# Side-chain swaps in a nanobody against a Pseudomonas DUF1311 protein

The target is a DUF1311 domain-containing protein from Pseudomonas, and the binder is a nanobody.

Target sequence: MMALSGFTNERIPIVYRKASLILCLSCLPFLSQAADYDIKKYCAKVSESVGGSAQIELGCRDLEADAKAEIPAKNASPKILKYCDQVAKSVGGSYQILGGCIDQELEAQAQLDK

Starting nanobody: QVQLQESGGGSVQAGGSLKLSCAASGRLFSKSPVGWFRQAPGQDREFVATITWNGRAFYADSVKGRFTISRDNAKNTGYLQMNSLKPEDTAVYYCAALWAAFYITSDDLGYWGQGTQVTVSS

In silico complex, binder last:
Amino acid sequence: MMALSGFTNERIPIVYRKASLILCLSCLPFLSQAADYDIKKYCAKVSESVGGSAQIELGCRDLEADAKAEIPAKNASPKILKYCDQVAKSVGGSYQILGGCIDQELEAQAQLDK
Amino acid sequence: QVQLQESGGGSVQAGGSLKLSCAASGRLFSKSPVGWFRQAPGQDREFVATITWNGRAFYADSVKGRFTISRDNAKNTGYLQMNSLKPEDTAVYYCAALWAAFYITSDDLGYWGQGTQVTVSS
């Protein structure tokens, strides 16, 4: 299971006594994991909340996919991404919520920079 | 940052029509899905309709075919045209500028109006 965290690994010399080695598996999450939300699971819960609507579930999946594709273009800082990922996860992991949070944080930052 | 004000509520006989408006102020309206929700006394808030920033609309089954959601981004205004009204449509109607078109009941994610009463008498 991948941890959601920043990259902290450094190059580590190979242990010459063969007793320890740097498992490059510890490199596995050096990628700043952008949100990896389960769209199907989220949208199934959305559908349940309105009484089990197939049109809502399919619409939800389409909108989640669109929102996911739009995240990189928002150019959110790592700080904003980390905060908004936490917000999106608090409601079950939604790309629409992630995107909306990012938009609000960017607007707020623009106000503070004035 | 977005303030919303509903208008157009009132009393009407069954079979009648009303058009609700949701006027927004603030910078993010044109990026936000607009939603309409309603709450009758003693009941949970109920999803009615939502429309994306680019005009894709979705409806609760109970209103599909009778209600039409629309938006005018140039005027920062959302609309809900309600036709063939029934007594069970009686509720306070809320508009919202949302972070997502659909919610799992997390009511804090977005901006909400104060509500407008719709009463449908038989």

No design here was ever made or tested: the structures and the binding outcomes alike are computed. Residues are numbered sequentially along each chain.

## F58V, S106T and L109F

The starting nanobody was the first current lead, and this design made three swaps in it. In CDR2, F58 packed against the target's I56, G59 and L63. In CDR3, S106 grazed the target's V91, while L109 lay against I97. The swaps brought in V58, T106 and F109.

The design came out far behind in the prediction, and the current lead stayed. The model settled on no reliable pose, so there were no new contacts to read. Valine is smaller than phenylalanine and may have filled the space at 58 poorly, but three swaps made together cannot be told apart.

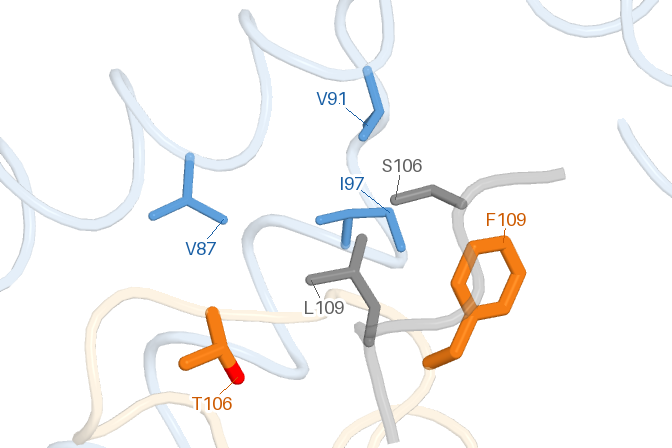
L109F and S106T laid onto the earlier design's pose, near the target's V87, V91 and I97, with old side chains gray, new ones orange and target residues blue. These views use one predicted model apiece and draw its polar contacts as dashes; the description keeps to bonds found in a majority of the models.

## T105D

T105, in CDR3, had no lasting contact with the target. This swap gave it a negative charge.

The design came out ahead in the prediction and became the current lead. D105 made only a light contact with the target's K45. Opposite charges attract, which probably helped even at the edge of the interface.

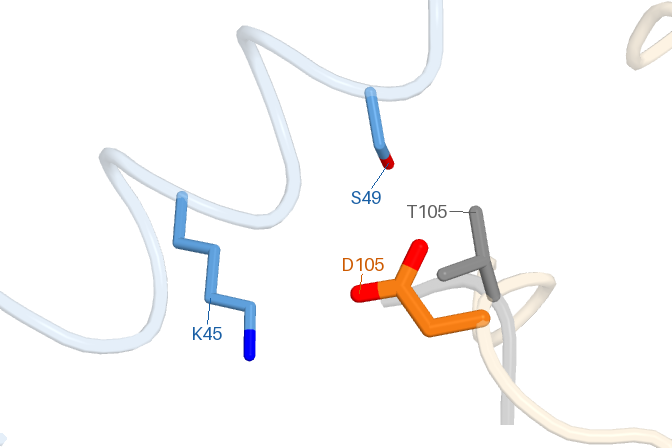
T105D, with the target's K45 and S49.

## R27N, Y103E and L109S

R27, in CDR1, formed a salt bridge with the target's E107, though the target's K114, of like charge, was also close. In CDR3, Y103 packed on V91 and L109 on I97. The design replaced them with N27, E103 and S109.

It fell far behind the current lead in the prediction, which stayed in place. Again no trustworthy pose emerged. N27 could no longer form a salt bridge, and E103 and S109 were poor matches for greasy neighbors. Any of these losses might have mattered, and the trial does not say which did.

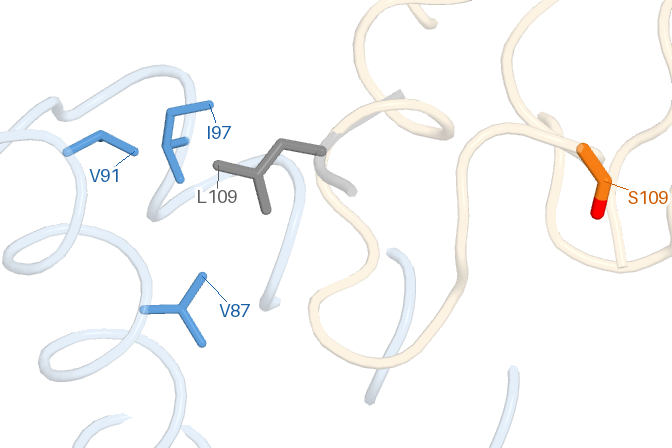
L109S laid onto the earlier design's pose, with the target's V87, V91 and I97.

## I104T

In the current lead, I104 of CDR3 made just a glancing contact with the target's S49. Threonine is similar in size but more polar.

The prediction put the two designs level, so the current lead was kept. T104 had no stable contact with the target. With so little contact to lose, a neutral result is unsurprising.

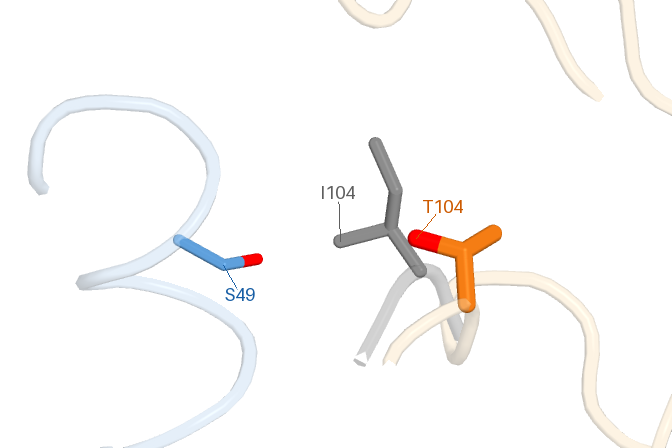
I104T, with the target's S49.

## R27N, K31R and T52F

Two CDR1 residues changed here: R27, in its salt bridge with the target's E107, and K31, which packed on D103. In CDR2, T52, resting on L63, became phenylalanine.

The design was predicted to impair binding severely, and the current lead stayed. No dependable pose was found. K31R preserved the positive charge, whereas R27N removed one facing an acidic residue, so the latter is a plausible culprit. The bulkier F52 could equally be to blame.

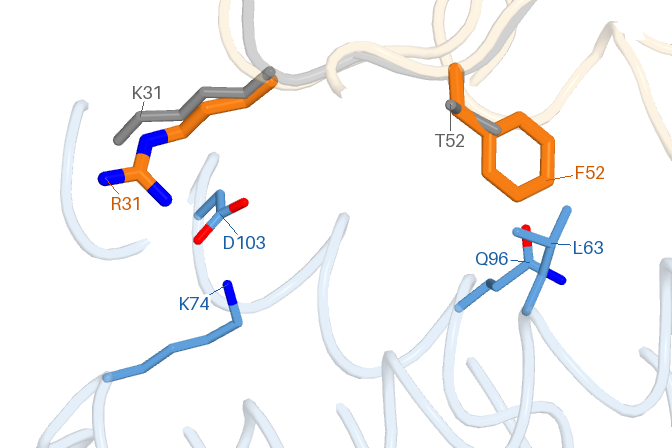
T52F and K31R laid onto the earlier design's pose, with the target's L63, K74, Q96 and D103.

## R56Y

R56, in CDR2, held a salt bridge with the target's D62. The swap put an uncharged aromatic residue in its place.

This design came out behind in the prediction and was not carried forward. Y56 found no steady partner on the target, and the binder's F102 also lost its contact with L63. The likely reason is the missing positive charge, since tyrosine cannot form a salt bridge with D62.

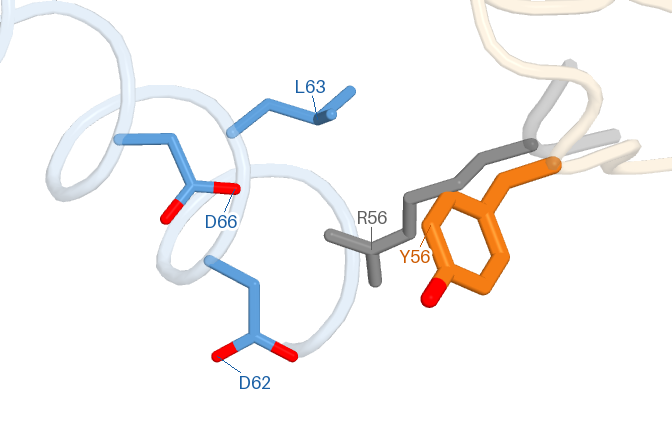
R56Y, with the target's D62, L63 and D66.

## S32L, W99F and A100G

S32, in CDR1, had no lasting contact. In CDR3, W99 packed on the target's V87, I97, G100, C101 and Q104, and its neighbor A100 lay against Q96 and I97. The swaps introduced L32, F99 and G100.

Together they were predicted to improve binding, and this design became the current lead. F99 kept all of the tryptophan's contacts except V87. The binder's new G100 only skimmed Q96 and I97, L32 lightly touched the target's own G100, and L28 moved from E107 to D103. A smaller aromatic ring seems to suit this patch, though the gain cannot be assigned to any one swap.

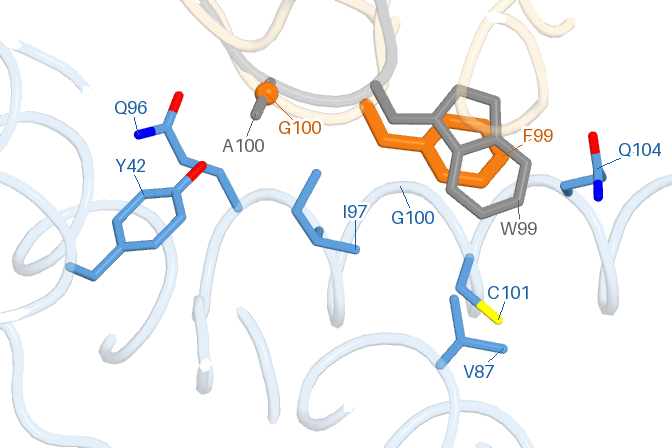
W99F and A100G, with the target's Y42, V87, Q96, I97, G100, C101 and Q104.

## F58I

F58 returned to the test alone. In the current lead it packed on the target's G59 and L63, and the swap replaced its ring with a branched aliphatic chain.

The design came out far behind in the prediction, leaving the current lead unchanged. Yet I58 still packed on G59 and L63, and touched I56 as well. The contacts therefore do not explain the drop; losing the aromatic ring may be part of it.

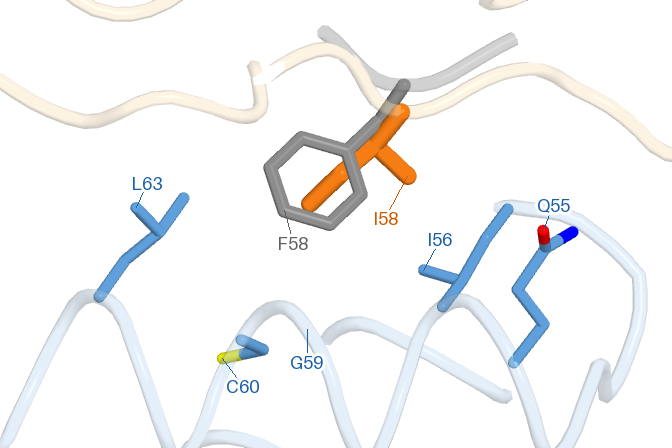
F58I, with the target's Q55, I56, G59, C60 and L63.

## S106N

S106, in CDR3, had no steady contact in the current lead. Asparagine is also polar, but larger.

This swap was predicted to improve binding, and its design became the current lead. N106 lightly touched the target's S90 and V91. Its extra size probably let it reach a surface that serine did not.

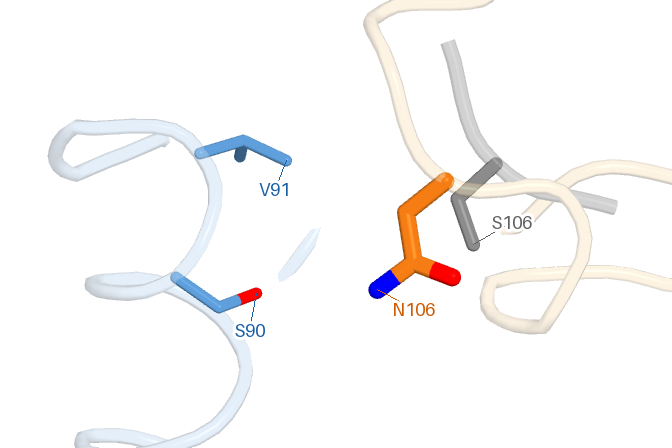
S106N, with the target's S90 and V91.

## I104S

By this stage I104 was better buried than when threonine was tried: it packed on the target's Y42, K45, V46 and V91. The swap put a small polar residue there.

The design landed far behind the current lead in the prediction and was dropped. S104 merely brushed V91. Elsewhere, R27 and L28 gained packing on E107 and F102 gained L63, while L28 lost D103. Serine was probably too small to replace the isoleucine's contacts, and the gains did not make up for it.

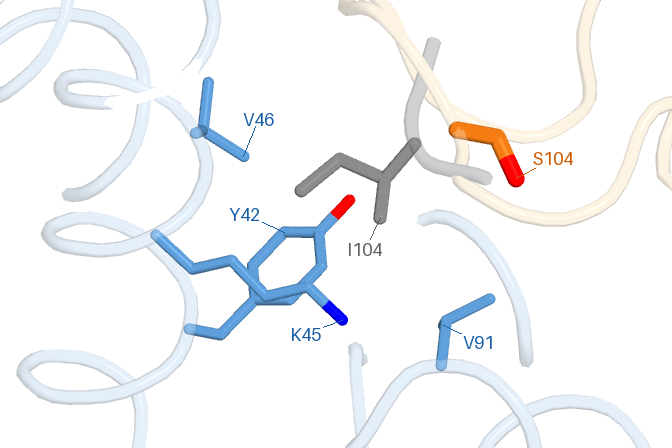
I104S, with the target's Y42, K45, V46 and V91.

## I104M, D105A and G110A

I104 began with the same four contacts, D105 sat lightly by the target's K45, and G110 touched nothing steadily. All three are in CDR3; they became M104, A105 and A110.

The prediction placed this design behind the current lead, which was retained. M104 packed on V50 instead, while A105 and A110 had no lasting contact. Y103 gained V91 and I97, and L109 lost V91. Removing the negative charge near K45 may have hurt, in keeping with the gain from T105D, but the other swaps cloud the reading.

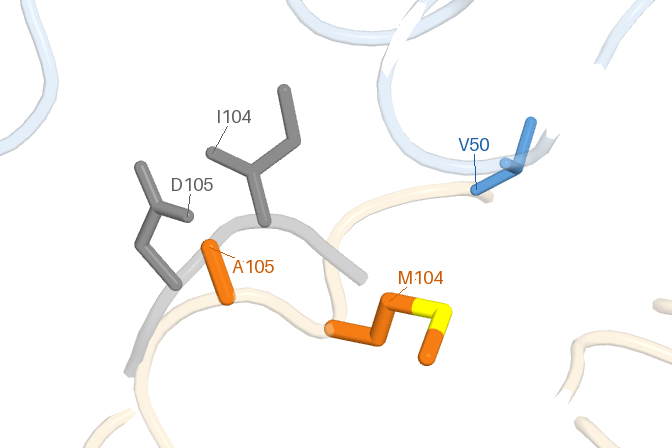
I104M and D105A, with the old binder laid onto the new pose and the target's V50 shown.

## Y103F, I104T and G110A

In the current lead, Y103 just touched the target's S49, I104 kept its four-residue contact, and G110 had no steady partner. This design carried F103, T104 and A110.

It too was predicted to impair binding, so the current lead held. None of the three new residues kept a stable contact, though L28 gained packing on E107. I104T had been neutral when the isoleucine had little to lose; here it gave up much more, which may account for the decline.

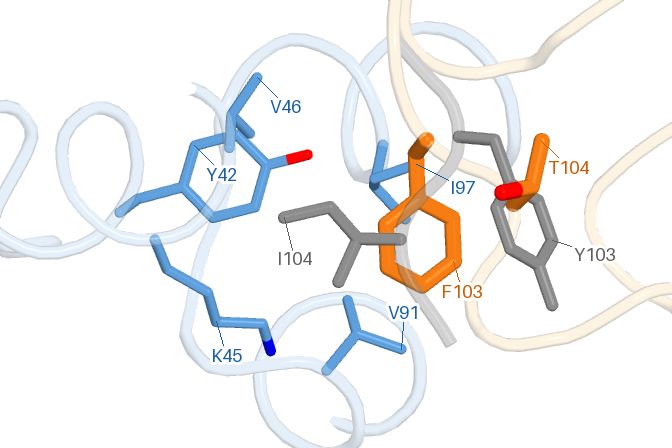
I104T and Y103F, with the target's Y42, K45, V46, V91 and I97.

## R56G

This swap removed the whole side chain of R56, and with it the salt bridge to the target's D62.

The design came out behind in the prediction, and the current lead stayed. G56 had no lasting contact. R27 and L28 gained packing on E107 and F102 gained L63, while L28 lost D103. As with tyrosine, the lost positive charge is the likeliest cause.

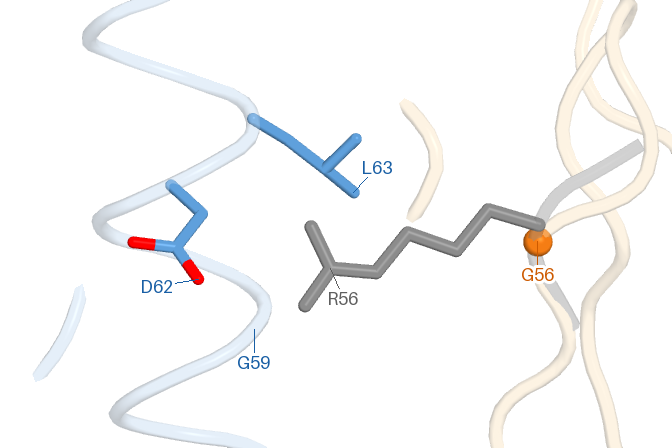
R56G, with the target's G59, D62 and L63.

## W53S, I104H and D108E

W53, in CDR2, and D108, in CDR3, had no steady contact with the target, whereas I104 packed on Y42, K45, V46 and V91. The swaps gave S53, H104 and E108.

As a set they were predicted to improve binding, and the design became the current lead. H104 only grazed S49 and V50, and S53 and E108 touched nothing steadily. Y103 now packed on V91 and I97, while L109 lost V91. These contacts do not clearly explain the gain, and no single swap can claim it.

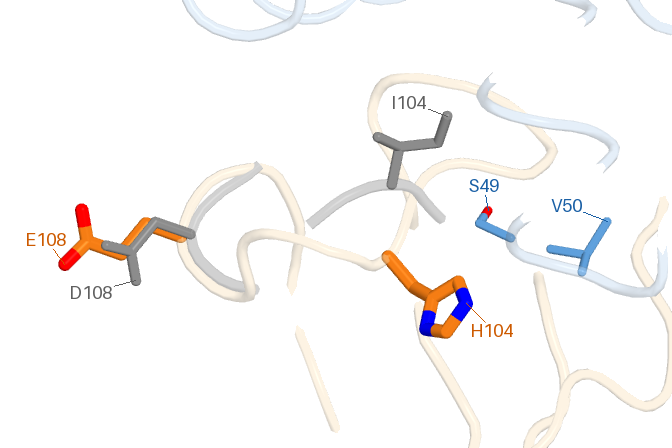
I104H and D108E, with the old binder laid onto the new pose and the target's S49 and V50 shown.

## F102W

F102, in CDR3, packed into a greasy patch of the target made by V46, V50, I56 and C60. Tryptophan is aromatic too, but bulkier.

The design came out behind in the prediction, and the current lead was kept. W102 held V46, I56 and C60, exchanging V50 for L63. H104 gained a hydrogen bond to Y42 and packing on Y42 and V91, but Y103 lost V91 and I97. The larger ring may have disturbed its neighbors.

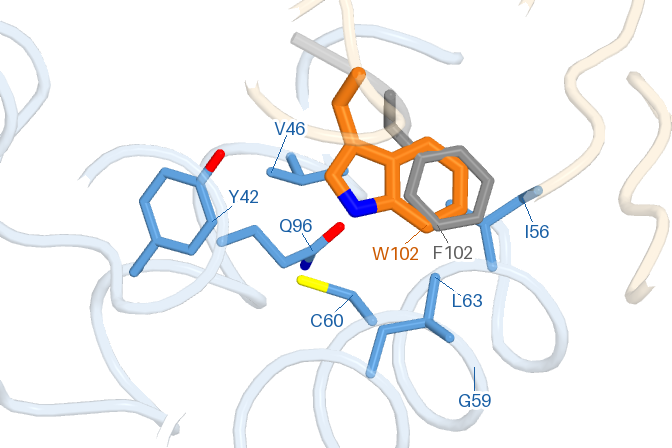
F102W, with the target's Y42, V46, I56, G59, C60, L63 and Q96.

## Y103Q

In the current lead, Y103 packed on the target's V91 and I97. Glutamine is polar and lacks the ring.

The prediction separated the two designs hardly at all, so the current lead stayed. Q103 still packed on both residues and added a hydrogen bond to Y42, while H104 gained one to the backbone of S49. The new polar contacts may have offset the loss of the ring.

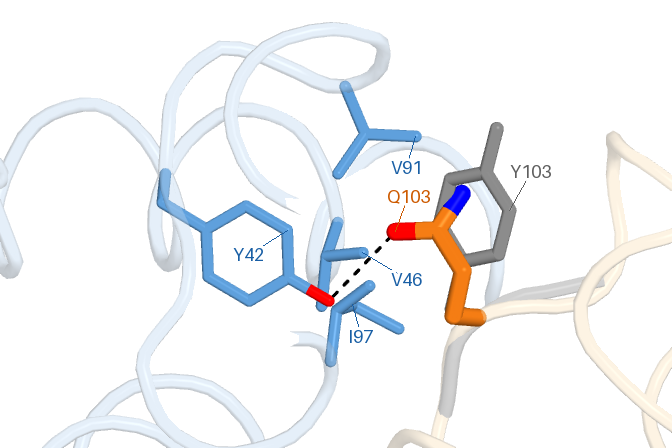
Y103Q, with the target's Y42, V46, V91 and I97.

## Y111S

Y111, near the end of CDR3, made a hydrogen bond to the target's Q104. Serine keeps a hydroxyl group on a much shorter side chain.

This design fell far behind in the prediction and was not adopted. S111 had no steady contact, and the whole pose shifted. Serine was probably too short to replace what tyrosine had supplied.

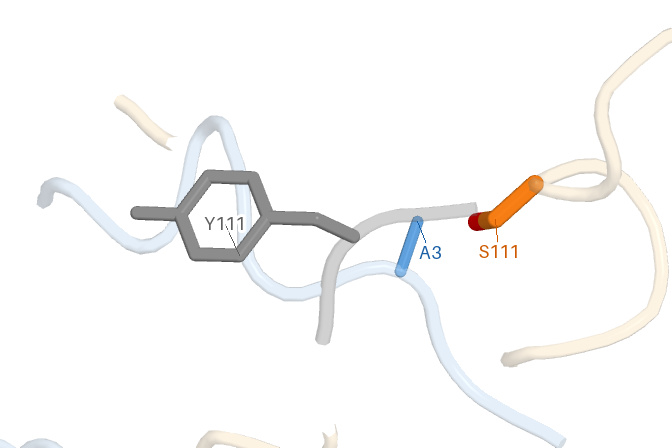
Y111S, with the old binder laid onto the new pose and the target's A3 shown.

## The overall best

The best design was the one that gained W53S, I104H and D108E, on top of T105D, S32L, W99F, A100G and S106N. It was predicted to bind far better than the starting nanobody.

Final nanobody: QVQLQESGGGSVQAGGSLKLSCAASGRLFSKLPVGWFRQAPGQDREFVATITSNGRAFYADSVKGRFTISRDNAKNTGYLQMNSLKPEDTAVYYCAALFGAFYHDNDELGYWGQGTQVTVSS

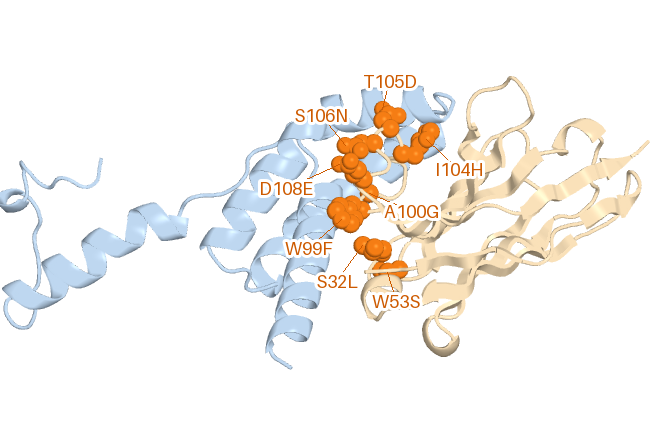
The whole final complex, target pale blue and binder pale orange, with side chains that differ from the start as orange spheres.

## What this target wants from a binder

The predictions favor aromatic side chains at the core. F58 belongs beside the target's G59 and L63: isoleucine alone was costly there. F102 suits the patch around V46, V50, I56 and C60 better than tryptophan did. At 99, phenylalanine served well against I97, G100, C101 and Q104, though it arrived with other swaps. Y111 should stay, to reach Q104.

Around that core, charge matters. R56 should remain positive opposite D62, since both uncharged replacements fell behind. D105 is favored near K45. R27 faces E107 and is best kept, but its loss was only tested alongside other swaps.

Position 104 depends on its surroundings. Serine was harmful once isoleucine was well packed, and histidine appeared only in a winning set. Position 103 tolerated glutamine, and asparagine helped at 106.

What to avoid is trimming the aromatic residues at 58 and 111, enlarging the one at 102, or removing the charge at 56.